Shaping a minibinder for a Cryomorphaceae peptidyl-prolyl cis-trans isomerase

The target, a peptidyl-prolyl cis-trans isomerase from Cryomorphaceae: MNWMTKSVLILASLALFSSSCESDVKKQPRTYTQEELLDANRKMVNSESDYIDEYISRNDWKMEKTATGLRYEIYHDTAGPSPTAEMIATVTYRAYLLDSTEVANTAMAGPQQFRIGRDAVISGLHEAVTLLSPGDSARFIMPAYLAYGLTGDKNIPSNAAIFYDLSLVNIQ

The starting minibinder: MASFKEKLEKAYERARKNVRESYAKNGEDGAEEMLRILRGQFDMLDDPDVDPEVKERLRKSLFGNPGL

In silico complex, binder last:
Amino acid sequence: MNWMTKSVLILASLALFSSSCESDVKKQPRTYTQEELLDANRKMVNSESDYIDEYISRNDWKMEKTATGLRYEIYHDTAGPSPTAEMIATVTYRAYLLDSTEVANTAMAGPQQFRIGRDAVISGLHEAVTLLSPGDSARFIMPAYLAYGLTGDKNIPSNAAIFYDLSLVNIQ
Amino acid sequence: MASFKEKLEKAYERARKNVRESYAKNGEDGAEEMLRILRGQFDMLDDPDVDPEVKERLRKSLFGNPGL
């Protein structure tokens, strides 16, 4: 049972019991205010943040957290400049859900190139490369809002954090 | 070219499927409550009276930064 399903269930259970002290109260369909809909997002982000921090702890990693919530640890560091917007980054990576399911692997499709700040790749990847220099390898954990969000994608479930083992091969 | 409303509804269908599959794998109740919340959030994206800054935060939650 993954944390995302548990977090969604906890949120839904809290909403269902807001007007009752008893677990036996009949479930009622509910229309939500804009504030409640935004609060549901915040609770999911916070629950995801806790899950990510637990996952990091279980792996004994020493990750940094950026202002956006991206987690990273550079484990192979090579001197050089970091890329900025409009530059083209070339990366290789393996990407996983936090249950270890592999969801992408550039060994199969070849290195990925994208123009930073321009191309349609997840925002976590745009940010991740700005932390690196060519030759660097790093681990990243991207909360769902830096990846595919609540909507998900073809092989990405709803509200999935994604782990990347990524190398910046080149900038141009 | 698909309209914004058409793109939005197609994205909602994908999210609905992903939410239901996640709950089914784990045998958990609560999918219907989550889907009511999800529908409301998608409706806010199409509502001209919702603050654009609020819509941008919702887009991040629903799609990540690449958006719709």

Every structure and every effect on binding here came from computation, with no experiment behind it.

Trial 1. We begin with M44Y/V54T/R57L/L62Y. The binder's Met44 had rested against target Gln34, Leu37 and Leu38, its Val54 against Leu38, and its Leu62 against Leu150, with backbone hydrogen bonds to Leu150 and Thr151. Binder Arg57 had no lasting partner. The variant was predicted to stick less well than the reference, our best design so far, which was still the starting sequence. The binder shifted, positions 44 and 54 lost their contacts, and Tyr62 only grazed the target. Both hydrophobic patches probably suffered, though no single change could be blamed.

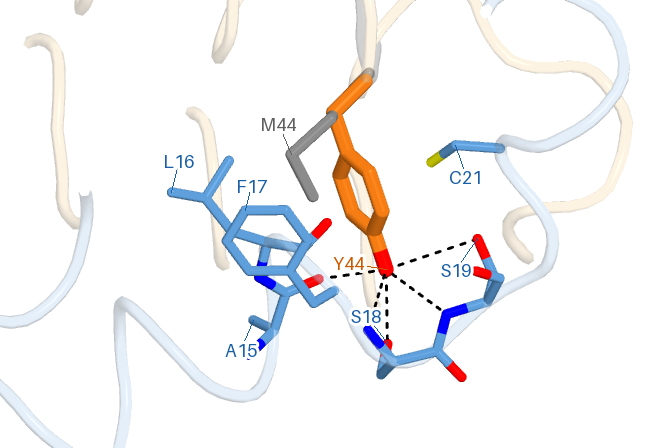
M44Y near target Leu16, Phe17 and Ser18, with the old binder laid onto the new pose, the old side chain gray, the new one orange and target residues blue. In every panel, a dashed line is a polar contact in that particular model; some don't hold up in repeat predictions, and the text doesn't count them.

Trial 2. N26R replaced a binder asparagine that brushed target Met1 and Thr5. According to the model, binding was essentially unaffected, and the reference stayed. The arginine leaned on Thr5, while binder Leu62 lost a hydrogen bond to target Thr151. This peripheral contact apparently offered little.

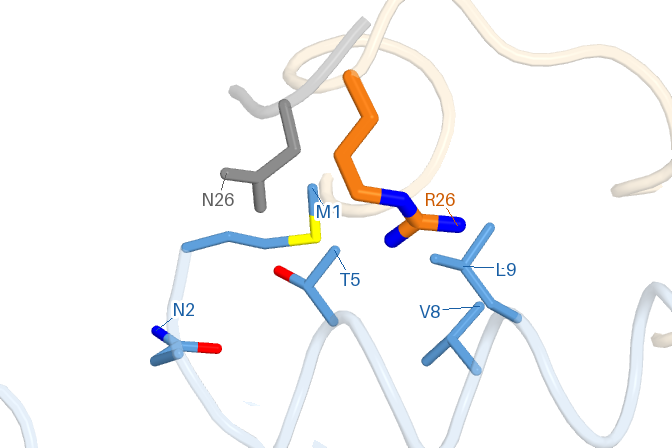
N26R with target Met1, Thr5 and Val8.

Trial 3. M44L changed the binder methionine lying against target Gln34, Leu37 and Leu38. Predicted engagement with the target intensified, and this became the reference. Leu44 kept Gln34 and Leu37. Elsewhere, binder Phe42 reached target Thr151 and binder Pro66 left target Ile122. Leucine, less flexible than methionine, may have settled more readily on this helix.

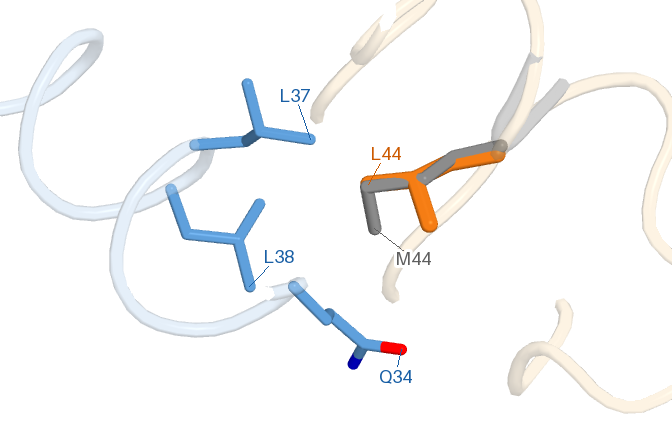
M44L with target Gln34, Leu37 and Leu38.

Trial 4. Y23H exchanged the binder tyrosine that sat on target Val8. The change weakened computed binding and was dropped. Histidine still met Val8, but binder Phe42 lost target Thr151, and binder Leu58 lost target Leu38. The smaller, more polar ring perhaps supported the binder less well, though the local contacts did not explain those distant losses.

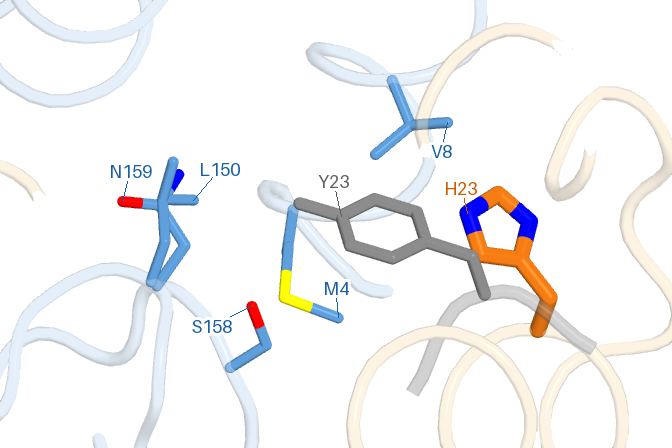
Y23H with target Met4, Val8 and Leu150.

Trial 5. L44V shortened the binder side chain covering target Gln34 and Leu37. The variant was expected to bind less tightly than the reference, so leucine stayed. Valine hardly reached either residue, and new contacts from binder Ser61 and Asn65 did not compensate. The site seemed to need the reach of leucine or methionine.

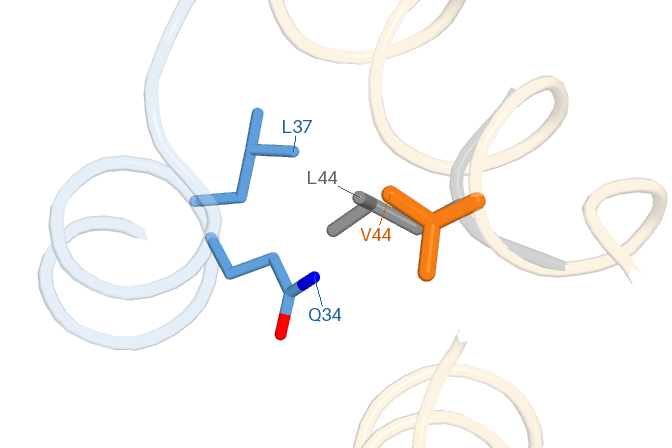
L44V with target Gln34 and Leu37.

Trial 6. S22Y replaced a binder serine that touched target Ser158 and hydrogen-bonded to its backbone. This binder was predicted to stick far less well than the reference and was set aside. Tyr22 lay against target Thr5 and Leu9 instead, contacts around target Thr151 were reshuffled, and binder Ser61 lost its backbone bond to target Leu150. The ring was probably too bulky for the serine's place beside the loop.

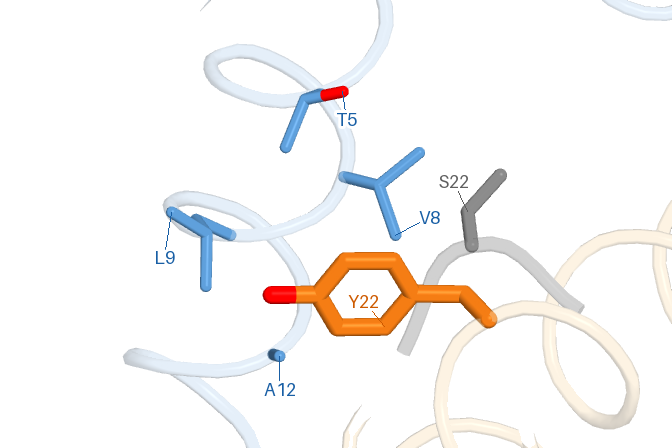
S22Y with target Thr5, Val8 and Leu9, the old binder laid onto the new pose.

Trial 7. N18L replaced the binder asparagine that hydrogen-bonded to the backbone of target Thr151. In the model, binding decreased sharply, so asparagine remained. Leucine merely skimmed target Ser158, the binder moved, and several contacts with target Leu150 and Thr151 disappeared. Leucine is similar in size but its side chain cannot hydrogen-bond, which suggested that this bond helped position the binder.

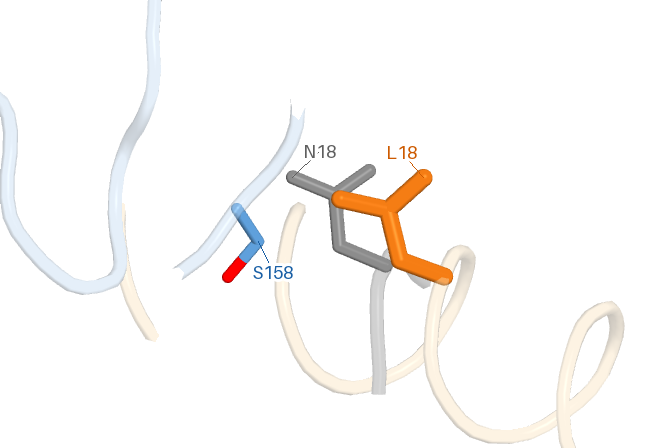
N18L with target Ser158, the old binder laid onto the new pose.

Trial 8. F63Y added a hydroxyl to the binder ring resting on target Thr151. Predicted engagement faded drastically, and the reference held. The model could no longer place the binder reliably, so there were no new contacts to read. Possibly the hydroxyl found neither room nor a polar partner.

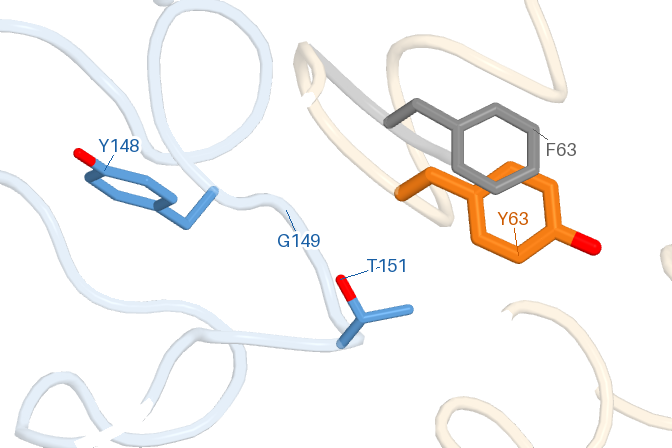
F63Y with target Tyr148, Gly149 and Thr151.

Trial 9. Next came N26R/R36L/V54I/S61A. Binder Asn26 had grazed target Thr5, Arg36 had grazed Pro29 and Tyr32, and Val54 had met Leu38. Binder Ser61 had hydrogen-bonded to target Asn41 and, through its backbone, to Leu150. The set had no clear effect on computed binding and was not kept. Leu36 settled against Tyr32, Ile54 held Leu38, and Ala61 preserved the backbone bond. The serine hydroxyl looked dispensable, unless another change masked its loss.

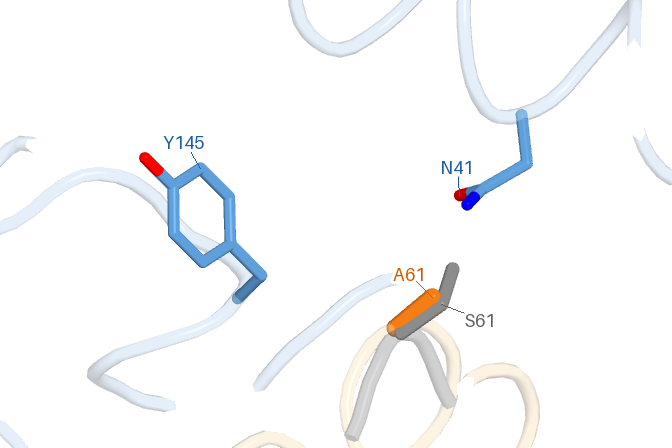
S61A with target Asn41 and Tyr145.

Trial 10. In E33S/Q41I/V50L/L58F, binder Glu33 had hydrogen-bonded to target Tyr32, and binder Gln41 to target Asn41 and the Leu37 backbone. Binder Val50 had brushed target Gln34, and Leu58 had rested on Leu38. The variant was expected to bind about as well as the reference, which stayed. Ile41 met Leu37 and Phe58 spanned Leu37 and Leu38, but those hydrogen bonds vanished, as did two hydrophobic contacts elsewhere. Gains and losses may have cancelled.

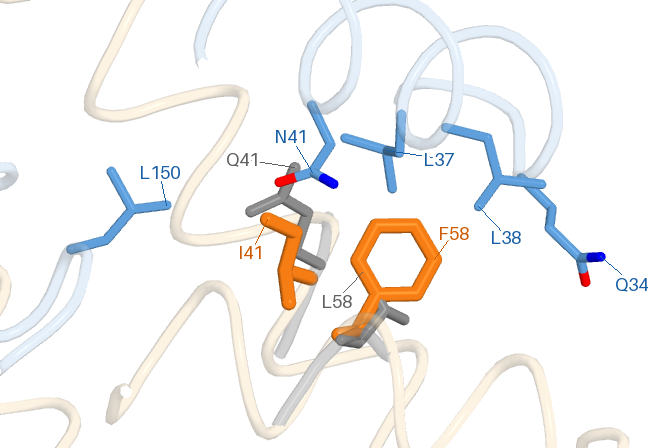
Q41I and L58F with target Leu37, Leu38 and Asn41.

Trial 11. Q41M altered just the binder glutamine that touched target Leu37 and bonded to its backbone and to target Asn41. This binder was predicted to stick better and became the reference. Met41 lay against Asn41, while binder Asn18 gained target Pro157 and binder Arg36 gained target Tyr32. A flexible nonpolar chain plausibly suited the leucine-rich surroundings well enough to outweigh the lost hydrogen bonds.

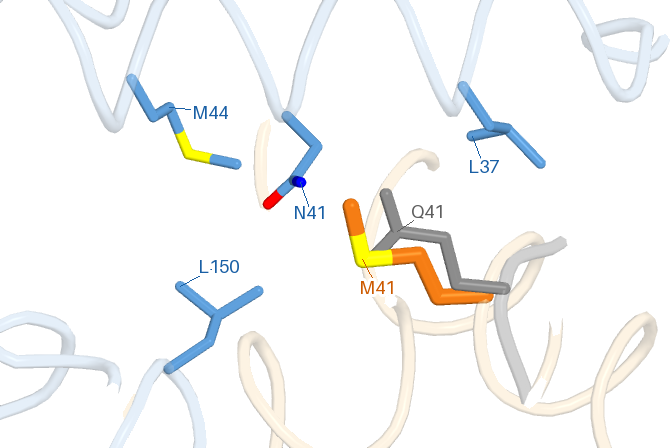
Q41M with target Leu37, Asn41, Met44 and Leu150.

Trial 12. K60L replaced a binder lysine in faint contact with target Tyr145 and Gly149. According to the model, binding hardly changed, and the lysine was retained. Leucine stayed just as marginal, although binder Gly64 gained a backbone bond to target Ser123. Position 60 was probably too far out on the rim to matter much.

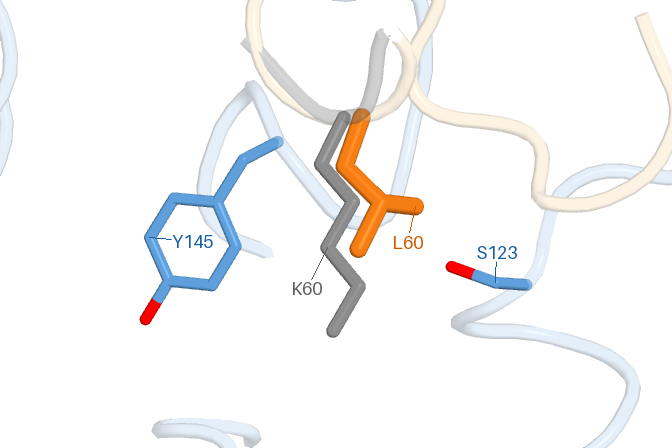
K60L with target Ser123 and Tyr145.

Trial 13. In N26I/G30F/M34V/L62Y, binder Asn26 and Gly30 had no stable partners, and Met34 had lightly touched target Val8, Met44 and Leu150. Binder Leu62 had both nestled against and hydrogen-bonded to target Leu150 and Thr151. Predicted engagement fell steeply, and the set was discarded. No trustworthy complex emerged. Crowding by Tyr62 was one possible cause, but losing a loop glycine could also have strained the binder.

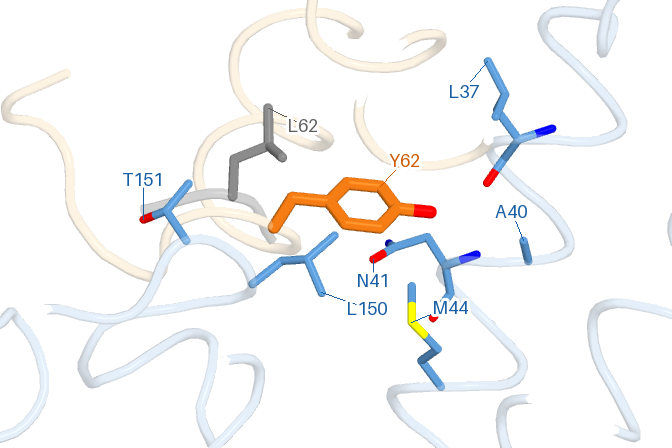
L62Y with target Asn41, Leu150 and Thr151, the variant laid onto the earlier design's pose.

Trial 14. A15E/R36T/L62Y/F63L changed three binder residues touching target Thr151, namely Ala15, Leu62 and Phe63, along with Arg36, which lay on target Tyr32. The set greatly weakened computed binding and was not adopted. Again the binder's placement was uncertain. Remodelling so much around one threonine probably spoiled the fit, though the individual effects were inseparable.

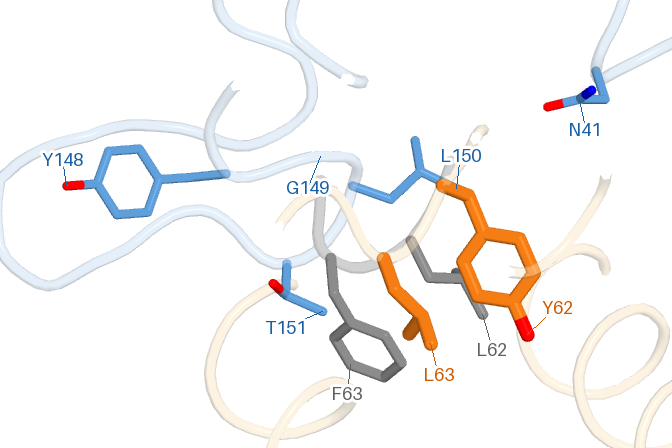
L62Y and F63L with target Gly149, Leu150 and Thr151.

Trial 15. Before A15Q/N26Q/E33D/S61T, binder Ala15 touched target Thr151 and Asn26 had no regular contact. Binder Glu33 bonded to target Tyr32, and Ser61 to target Asn41 and Leu150. The variant was expected to bind far less tightly, leaving the reference in place. Asp33 and Thr61 kept those bonds, and Gln15 formed one with target Ser158, but binder Asn18 lost its hold on target Ile156 and Pro157. Extra bulk at 15 or 61 may have disturbed the loop, although the contacts did not explain so large a drop.

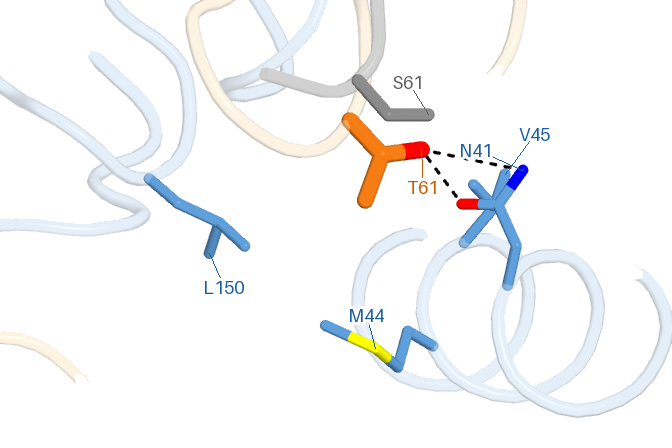
S61T with target Asn41, Met44 and Leu150.

Trial 16. A15G/N26R/R36D/S61A revisited binder Ala15 on target Thr151, the unengaged Asn26, Arg36 on target Tyr32, and Ser61 with its bonds to target Asn41 and Leu150. This binder was predicted to stick better and became the reference. It shifted, with Asp36 meeting target Pro29, Arg30 and Tyr32, and both Asp36 and binder Arg39 bonding to the Arg30 backbone. Binder Met41 reached target Leu37 and Leu150. Gly15 only skimmed Thr151, Arg26 stayed free, and Ala61 kept its backbone bond, while binder Asn18 again lost Ile156 and Pro157. An acid near the target's arginine and smaller residues beside the loop may both have helped, but neither was tested alone.

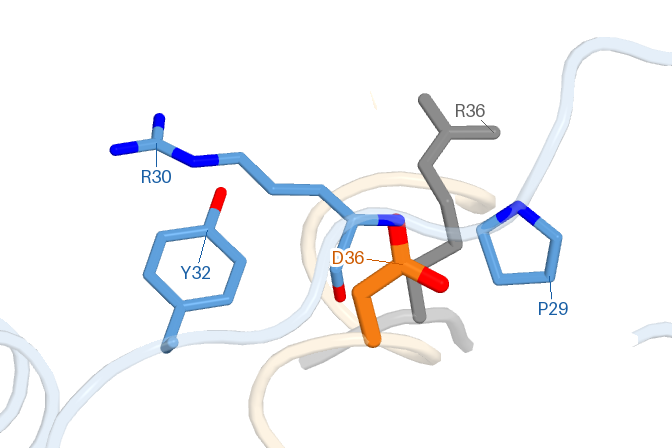
R36D with target Pro29, Arg30 and Tyr32.

That design was the best overall, with a confidently modelled interface and far better predicted binding than the start. It carried A15G/N26R/R36D/Q41M/M44L/S61A: MASFKEKLEKAYERGRKNVRESYAKRGEDGAEEMLDILRGMFDLLDDPDVDPEVKERLRKALFGNPGL

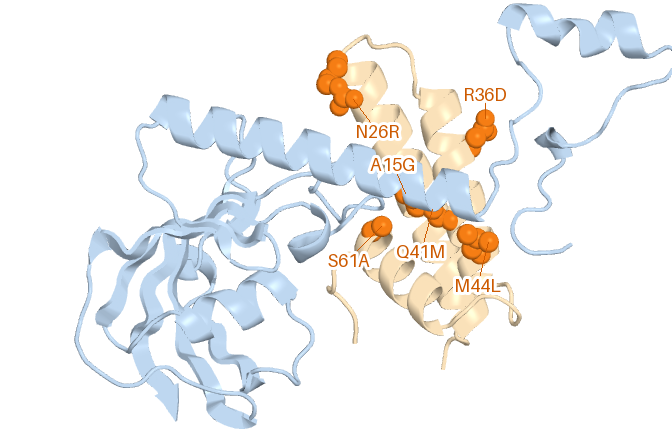
The whole final complex, with the target pale blue, the binder pale orange and side chains that differ from the start as orange spheres.

So what did this target want? At its loop around Leu150 and Thr151, the predictions favored a close fit: a hydrogen-bonding asparagine at binder position 18, leucine at 62, phenylalanine at 63, and backbone bonds from 61 and 62. Small residues at binder positions 15 and 61 also looked suitable, though that evidence came only from combined changes.

Along the target helix bearing Gln34, Leu37 and Leu38, the predictions favored aliphatic side chains with enough reach, especially binder Met41 and Leu44, supported by Ile37 and Val54. Near target Arg30 and Tyr32, the best model used hydrogen bonds from binder Glu33, Asp36 and Arg39. Binder positions 26 and 60 seemed to matter little.

The binder changes that the predictions disfavored were leucine at 18, tyrosine at 22 or 63, histidine at 23 and valine at 44. Tyrosine at 62 and larger residues at 15 also deserved caution, since every set containing them fared worse.